Target, the CheY-like receiver domain of a *Desulfocurvibacter africanus* response regulator: MPISVLVLDSEKVFQTSVARKLRLHDIRVLTRPGFEGLKPILESLRFDALLLDAALLRASLDPLRAVLAAHPAMAVILTASSEDAAVVRQTSALVAECLVKPIHPDTLLASVERHAGEKPECAD

Starting binder, a nanobody (VHH), numbered sequentially along its chain: QVQLVESGGGLVQPGGRLRLSCAASGFTFGGGWVQWYRQSPGTERELVAAIVMKINLTDYGDSVKGRFTISRDNAKTTVYLEMNSLKPEDTATYYCSAGVRRTSYWGRGTQVTVSS

The site centred on the target's strand residues R28, V29 and L30, flanked by helices bearing R20, R23, I41 and S44 and loops bearing M1, P2, L45 and F47. Binder W33 in CDR1 lay across the strand, while binder Q35, S97 and S104 hydrogen-bonded to target R28. CDR2 covered target I41, S44 and L45, and the framework met target R20, R23 and L24. All structures and binding changes here were computed, and none was confirmed by measurement.

A98L, in CDR3, was predicted to strengthen binding. The alanine's backbone had hydrogen-bonded to target R28, whereas the leucine made no lasting contact, so the contacts did not explain the gain. This became the best design so far.

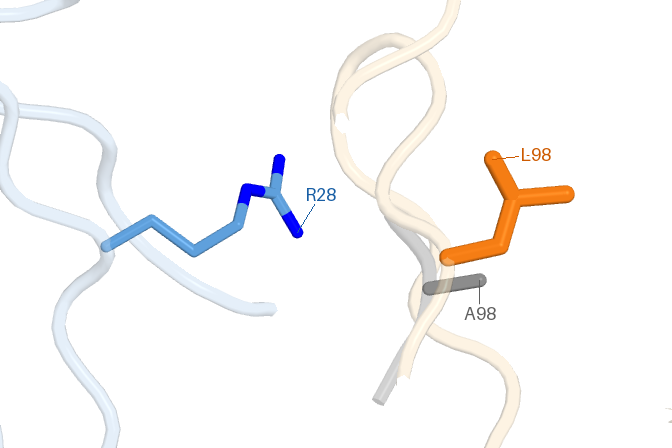
A98L near target R28, with the old side chain gray, the new one orange and target residues blue. In every panel, a dashed line is a polar contact in that particular model; the text follows the consensus of the predictions, so the two can differ.

With N56D/G99L added, the binder was modelled to bind more tightly, and both mutations were kept. Position 56 in CDR2 had no persistent contact as either residue. In CDR3, G99 had only grazed target R28, while L99 rested against both R28 and P2. Covering proline and the aliphatic stem of arginine plausibly helped, although neither mutation was tested alone.

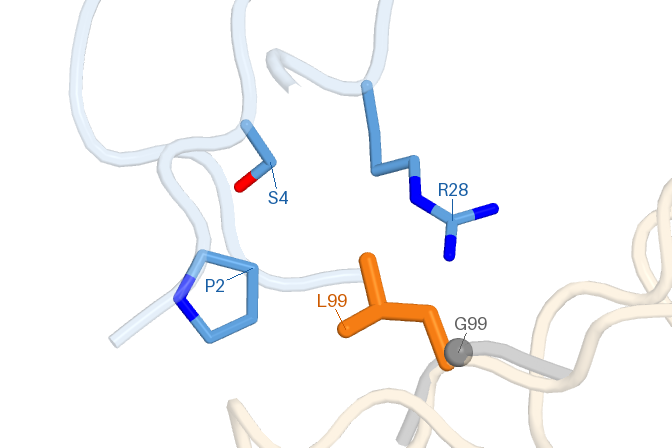
G99L with target P2, S4 and R28.

Relative to the best design so far, W33Y/I55V made the predicted interaction much weaker. No reliable complex emerged. W33 had spanned target R28, V29, L30, L45 and F47, and I55 in CDR2 had touched target P40 and I41. Both replacements offered less nonpolar surface, but this design could not separate their effects.

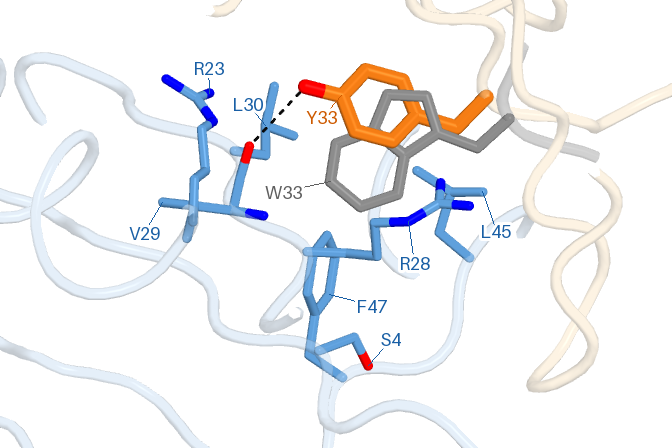
W33Y with target R28, V29, L30, L45 and F47.

I55V alone appeared to impair computed binding. Valine, a carbon shorter, kept target P40 but lost I41. Binder L57 also slid from target I41 to R32, and binder Q35 and L99 lost their contacts with target R28 and P2 respectively. New contacts, from binder V52 to target L30 and binder D59 to target R23, evidently did not compensate. The loss was smaller than with W33Y/I55V, suggesting that W33Y had added damage.

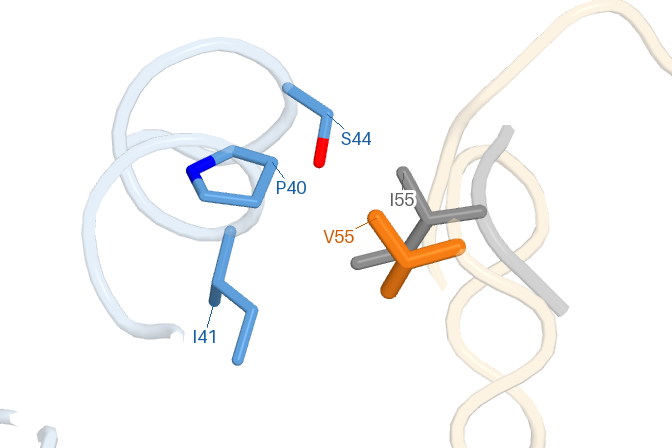
I55V with target P40, I41 and S44.

For L99Y/R102L, both in CDR3, the predicted change in binding was a large decrease. Y99 still lay against target P2 and R28. R102 had touched target M1 and R46 and formed a salt bridge with D48, whereas L102 retained only R46. Binder R45 gained a hydrogen bond to the backbone of target R23. The lost salt bridge was a likely cost, though tyrosine may have contributed.

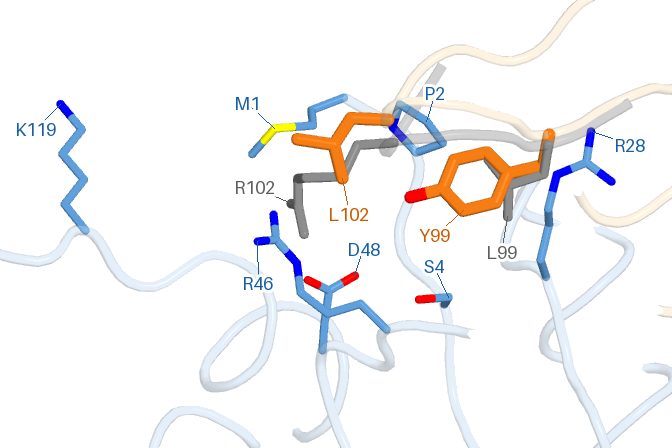
L99Y/R102L with target M1, P2, R28, R46 and D48.

The V52I variant was a better predicted binder than the best design so far, and replaced it. This CDR2 position leaned on target L45 both before and after. Isoleucine's extra carbon probably filled that hydrophobic contact more snugly while preserving valine's branched shape.

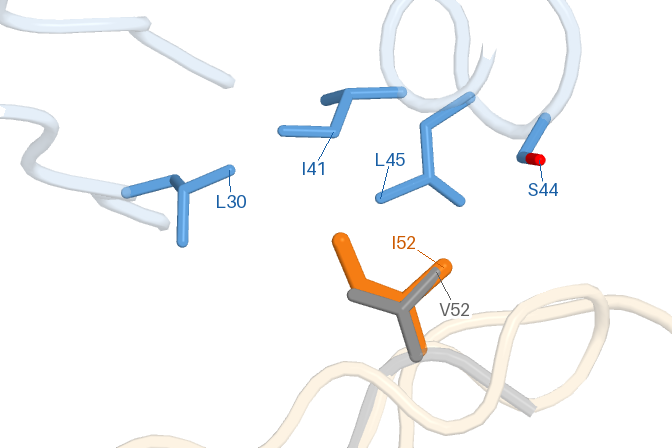
V52I with target L30, I41, S44 and L45.

Y105F left predicted binding about the same and was not kept. Neither aromatic residue at this CDR3 position engaged the target, so the hydroxyl had no evident role at the interface.

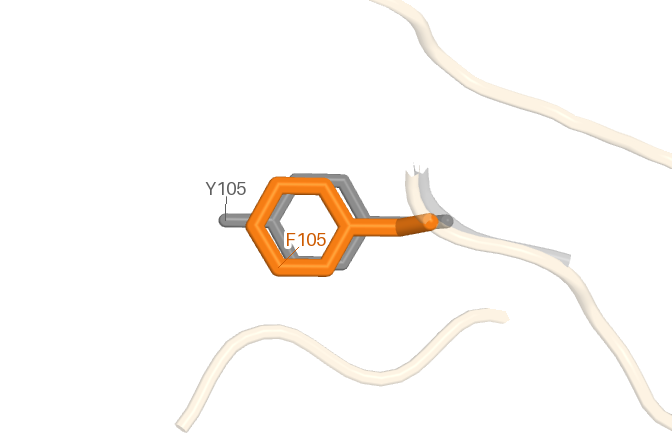
Y105F, with no target residue close enough to draw.

Carrying W33Y/L99G, the binder was expected to bind far more loosely. It could not be placed on the target with confidence. The pair shrank the ring covering the target's central strand and removed the leucine against target P2 and R28. Glycine had allowed a defined complex in the starting design, which cast suspicion on W33Y without isolating it.

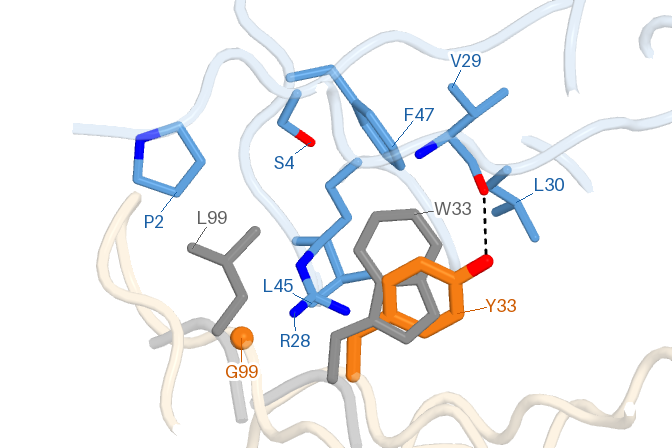
W33Y/L99G with target P2, R28, V29, L30, L45 and F47.

Compared with the best design so far, I52Y made the modelled interaction much weaker. Isoleucine had sat against target L45, but tyrosine gave no dependable binding geometry. Taken with V52I, this suggested a space that had room for one more carbon but not for a large ring with a polar tip.

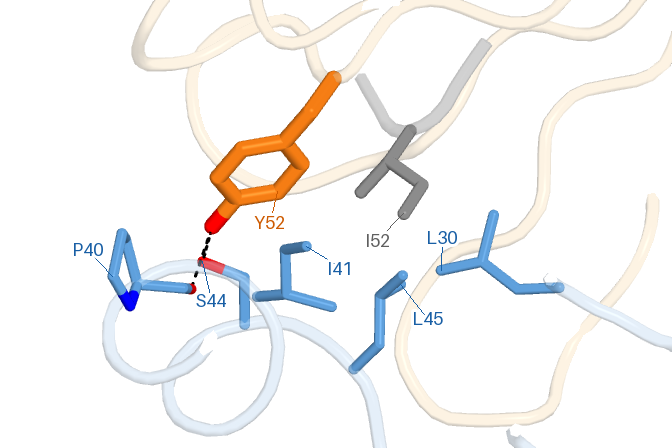
I52Y with target L30, P40, I41, S44 and L45.

S104Y, in CDR3, appeared to impair predicted binding severely. Serine's hydrogen bond to target R28 gave way to tyrosine stacked against target P2 and R28. Binder L99 lost its hold on those same residues, while binder Q35 gained packing against R28. The ring seemed to displace the leucine, sacrificing a hydrogen bond to cover surface that was already covered.

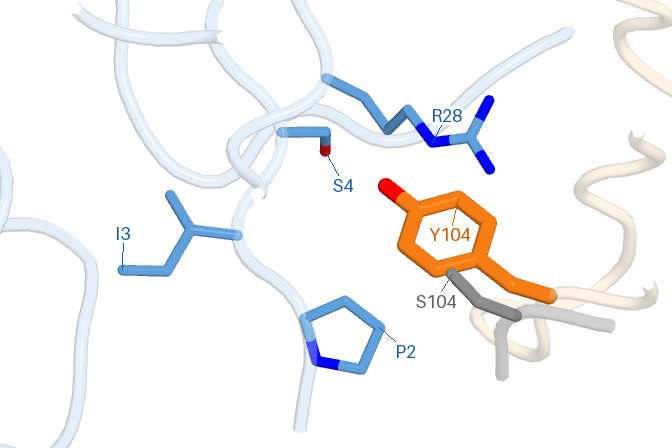
S104Y with target P2, I3, S4 and R28.

Computed binding fell sharply with S97Q/L98D. No trustworthy arrangement of the complex was found. S97 had hydrogen-bonded to target R28, and L98 had only brushed it. Glutamine may have been too long for that bond, or aspartate may have unsettled CDR3. In this pair, at least, an acid beside the arginine was not enough.

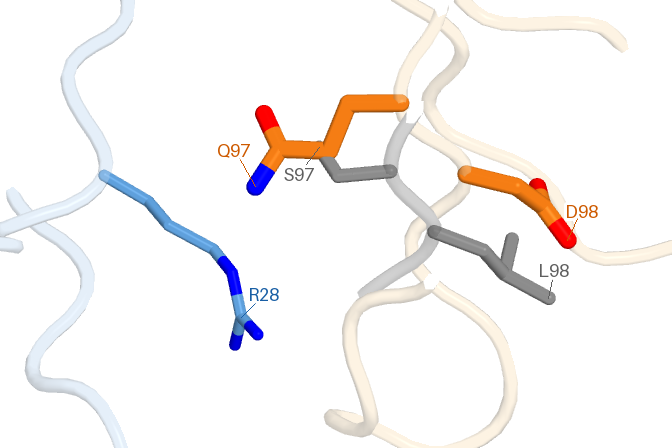
S97Q/L98D with target R28.

The G32E variant was predicted to be a far worse binder than the best design so far. The CDR1 glycine had lightly touched target L45, and glutamate made no stable contact. So small a contact change hardly explained the loss. A charge near a hydrophobic patch, or strain in the backbone next to binder W33, might have been responsible.

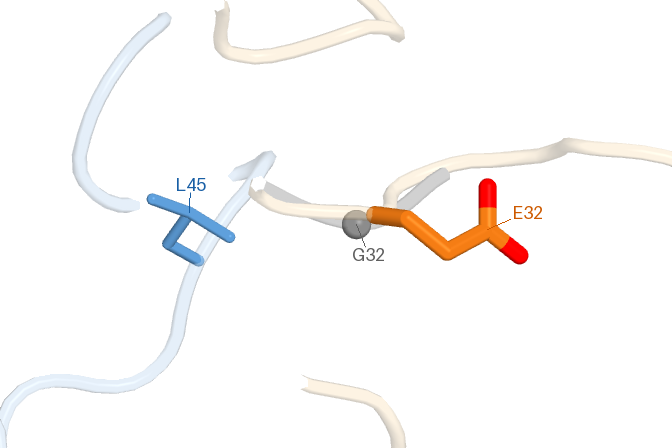
G32E with target L45.

W33Q/I55L greatly weakened predicted binding. The complex again lacked a credible structure. Glutamine put a flexible, polar chain where tryptophan had covered target L30, L45 and F47, and leucine altered the branching against target P40 and I41. Every design that replaced W33 lost its defined binding mode, though each carried a second mutation.

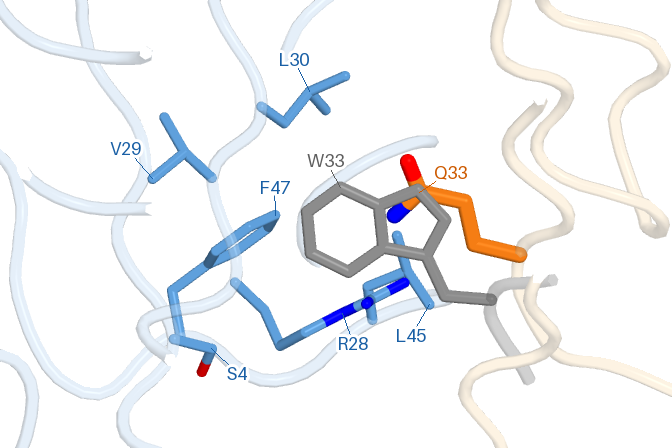
W33Q with target R28, V29, L30, L45 and F47.

With S97P, the binder was modelled to hold the target more loosely. Proline, which has no hydroxyl, lost serine's hydrogen bond to target R28 and made no other lasting contact. This supported a role for that bond, although proline could also have constrained the base of CDR3.

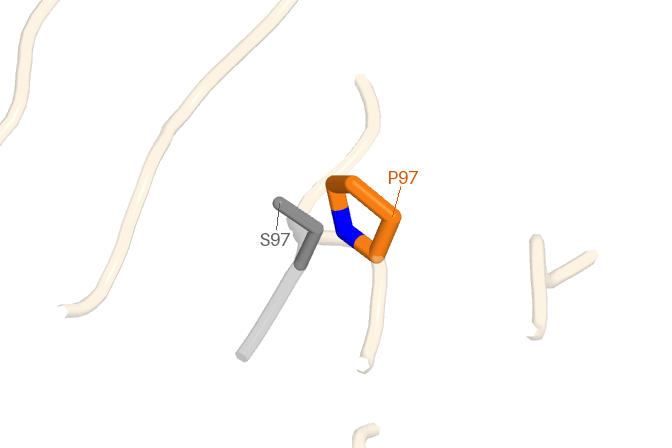
S97P, with the old binder laid onto the new pose and no target residue close enough to draw.

Against the best design so far, D59E/L98F made the computed interaction weaker. D59 in CDR2 had skimmed target L30 and T31, and the longer glutamate formed a salt bridge with target R23. F98, like leucine, scarcely reached target R28. The contacts did not explain the decline, and either mutation could have caused it.

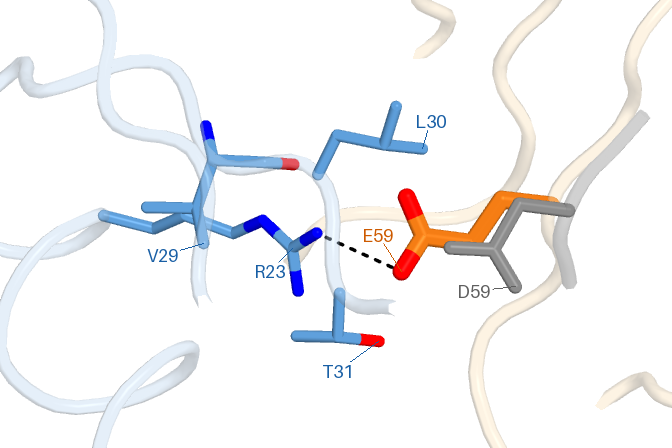
D59E with target R23, V29, L30 and T31.

G30S/D59S appeared to improve predicted binding and became the best design so far. Position 30 in CDR1 stayed clear of the target, and S59 gave up aspartate's faint contact with target L30 and T31. No new contact accounted for the gain. Serine may have steadied CDR1, or removing an unpaired charge at the interface edge may have helped.

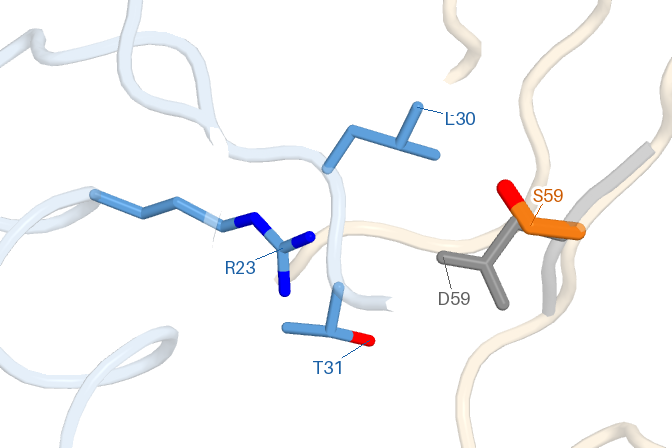
D59S with target R23, L30 and T31.

For R102A, the predicted change was a large drop in binding. Arginine's salt bridge to target D48 and its packing against target M1 and R46 were reduced to glancing contacts with M1, P2 and R46. Since L99Y/R102L had also lost that bridge, arginine's reach and charge seemed to outweigh any repulsion from target R46.

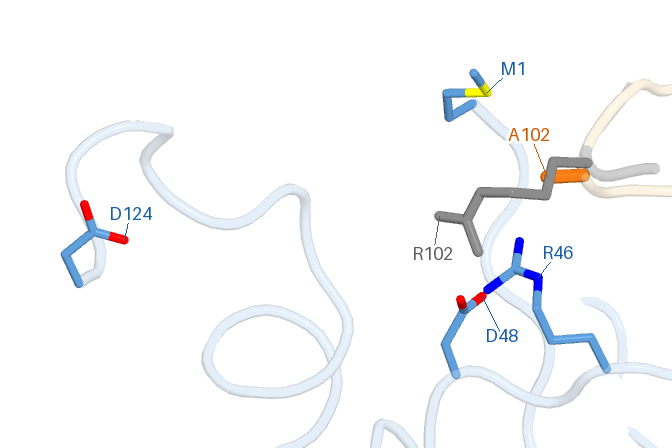
R102A with target M1, R46 and D48.

The best design overall carried G30S/V52I/N56D/D59S/A98L/G99L. It was predicted to bind far better than the starting nanobody, with a confidently modelled interface.

Its sequence: QVQLVESGGGLVQPGGRLRLSCAASGFTFSGGWVQWYRQSPGTERELVAAIIMKIDLTSYGDSVKGRFTISRDNAKTTVYLEMNSLKPEDTATYYCSLLVRRTSYWGRGTQVTVSS

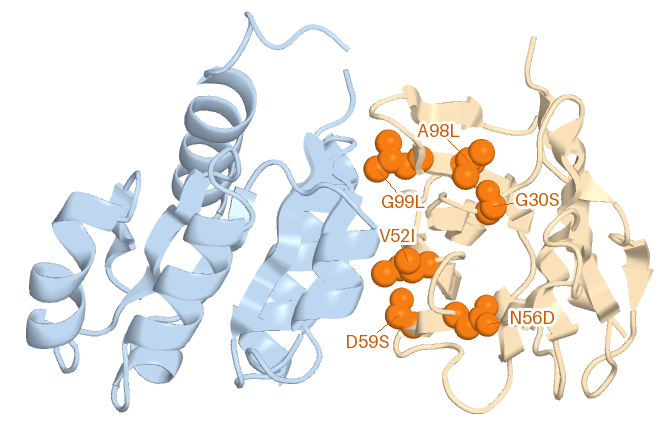
The whole final complex, with the target pale blue, the binder pale orange and side chains that differ from the start as orange spheres.

The predictions favored a hydrophobic centre bordered by specific polar contacts. On the binder, that meant tryptophan at 33 over target R28 to L30, L45 and F47, with isoleucine at 52 against target L45 and at 55 against target P40 and I41. Target R28 was best served by small serines at binder 97 and 104, alongside binder Q35, with leucine at 99 covering it and target P2. Binder 102 called for arginine to reach target D48. Binder L98, D56, S30 and S59 came with predicted gains but no clear contact explanation. Framework salt bridges from binder E44, R45 and D62 to target R20, D26 and K12, respectively, completed the final interface but were never varied.

The predictions argued against tyrosine at binder 52 or 104, valine at 55, glutamate at 32, proline at 97 and a short, uncharged residue at 102. Replacing W33 also looked costly, though it was never tested alone. A new salt bridge to target R23 was not in itself a reason to expect tighter binding, since both designs that gained one fared worse.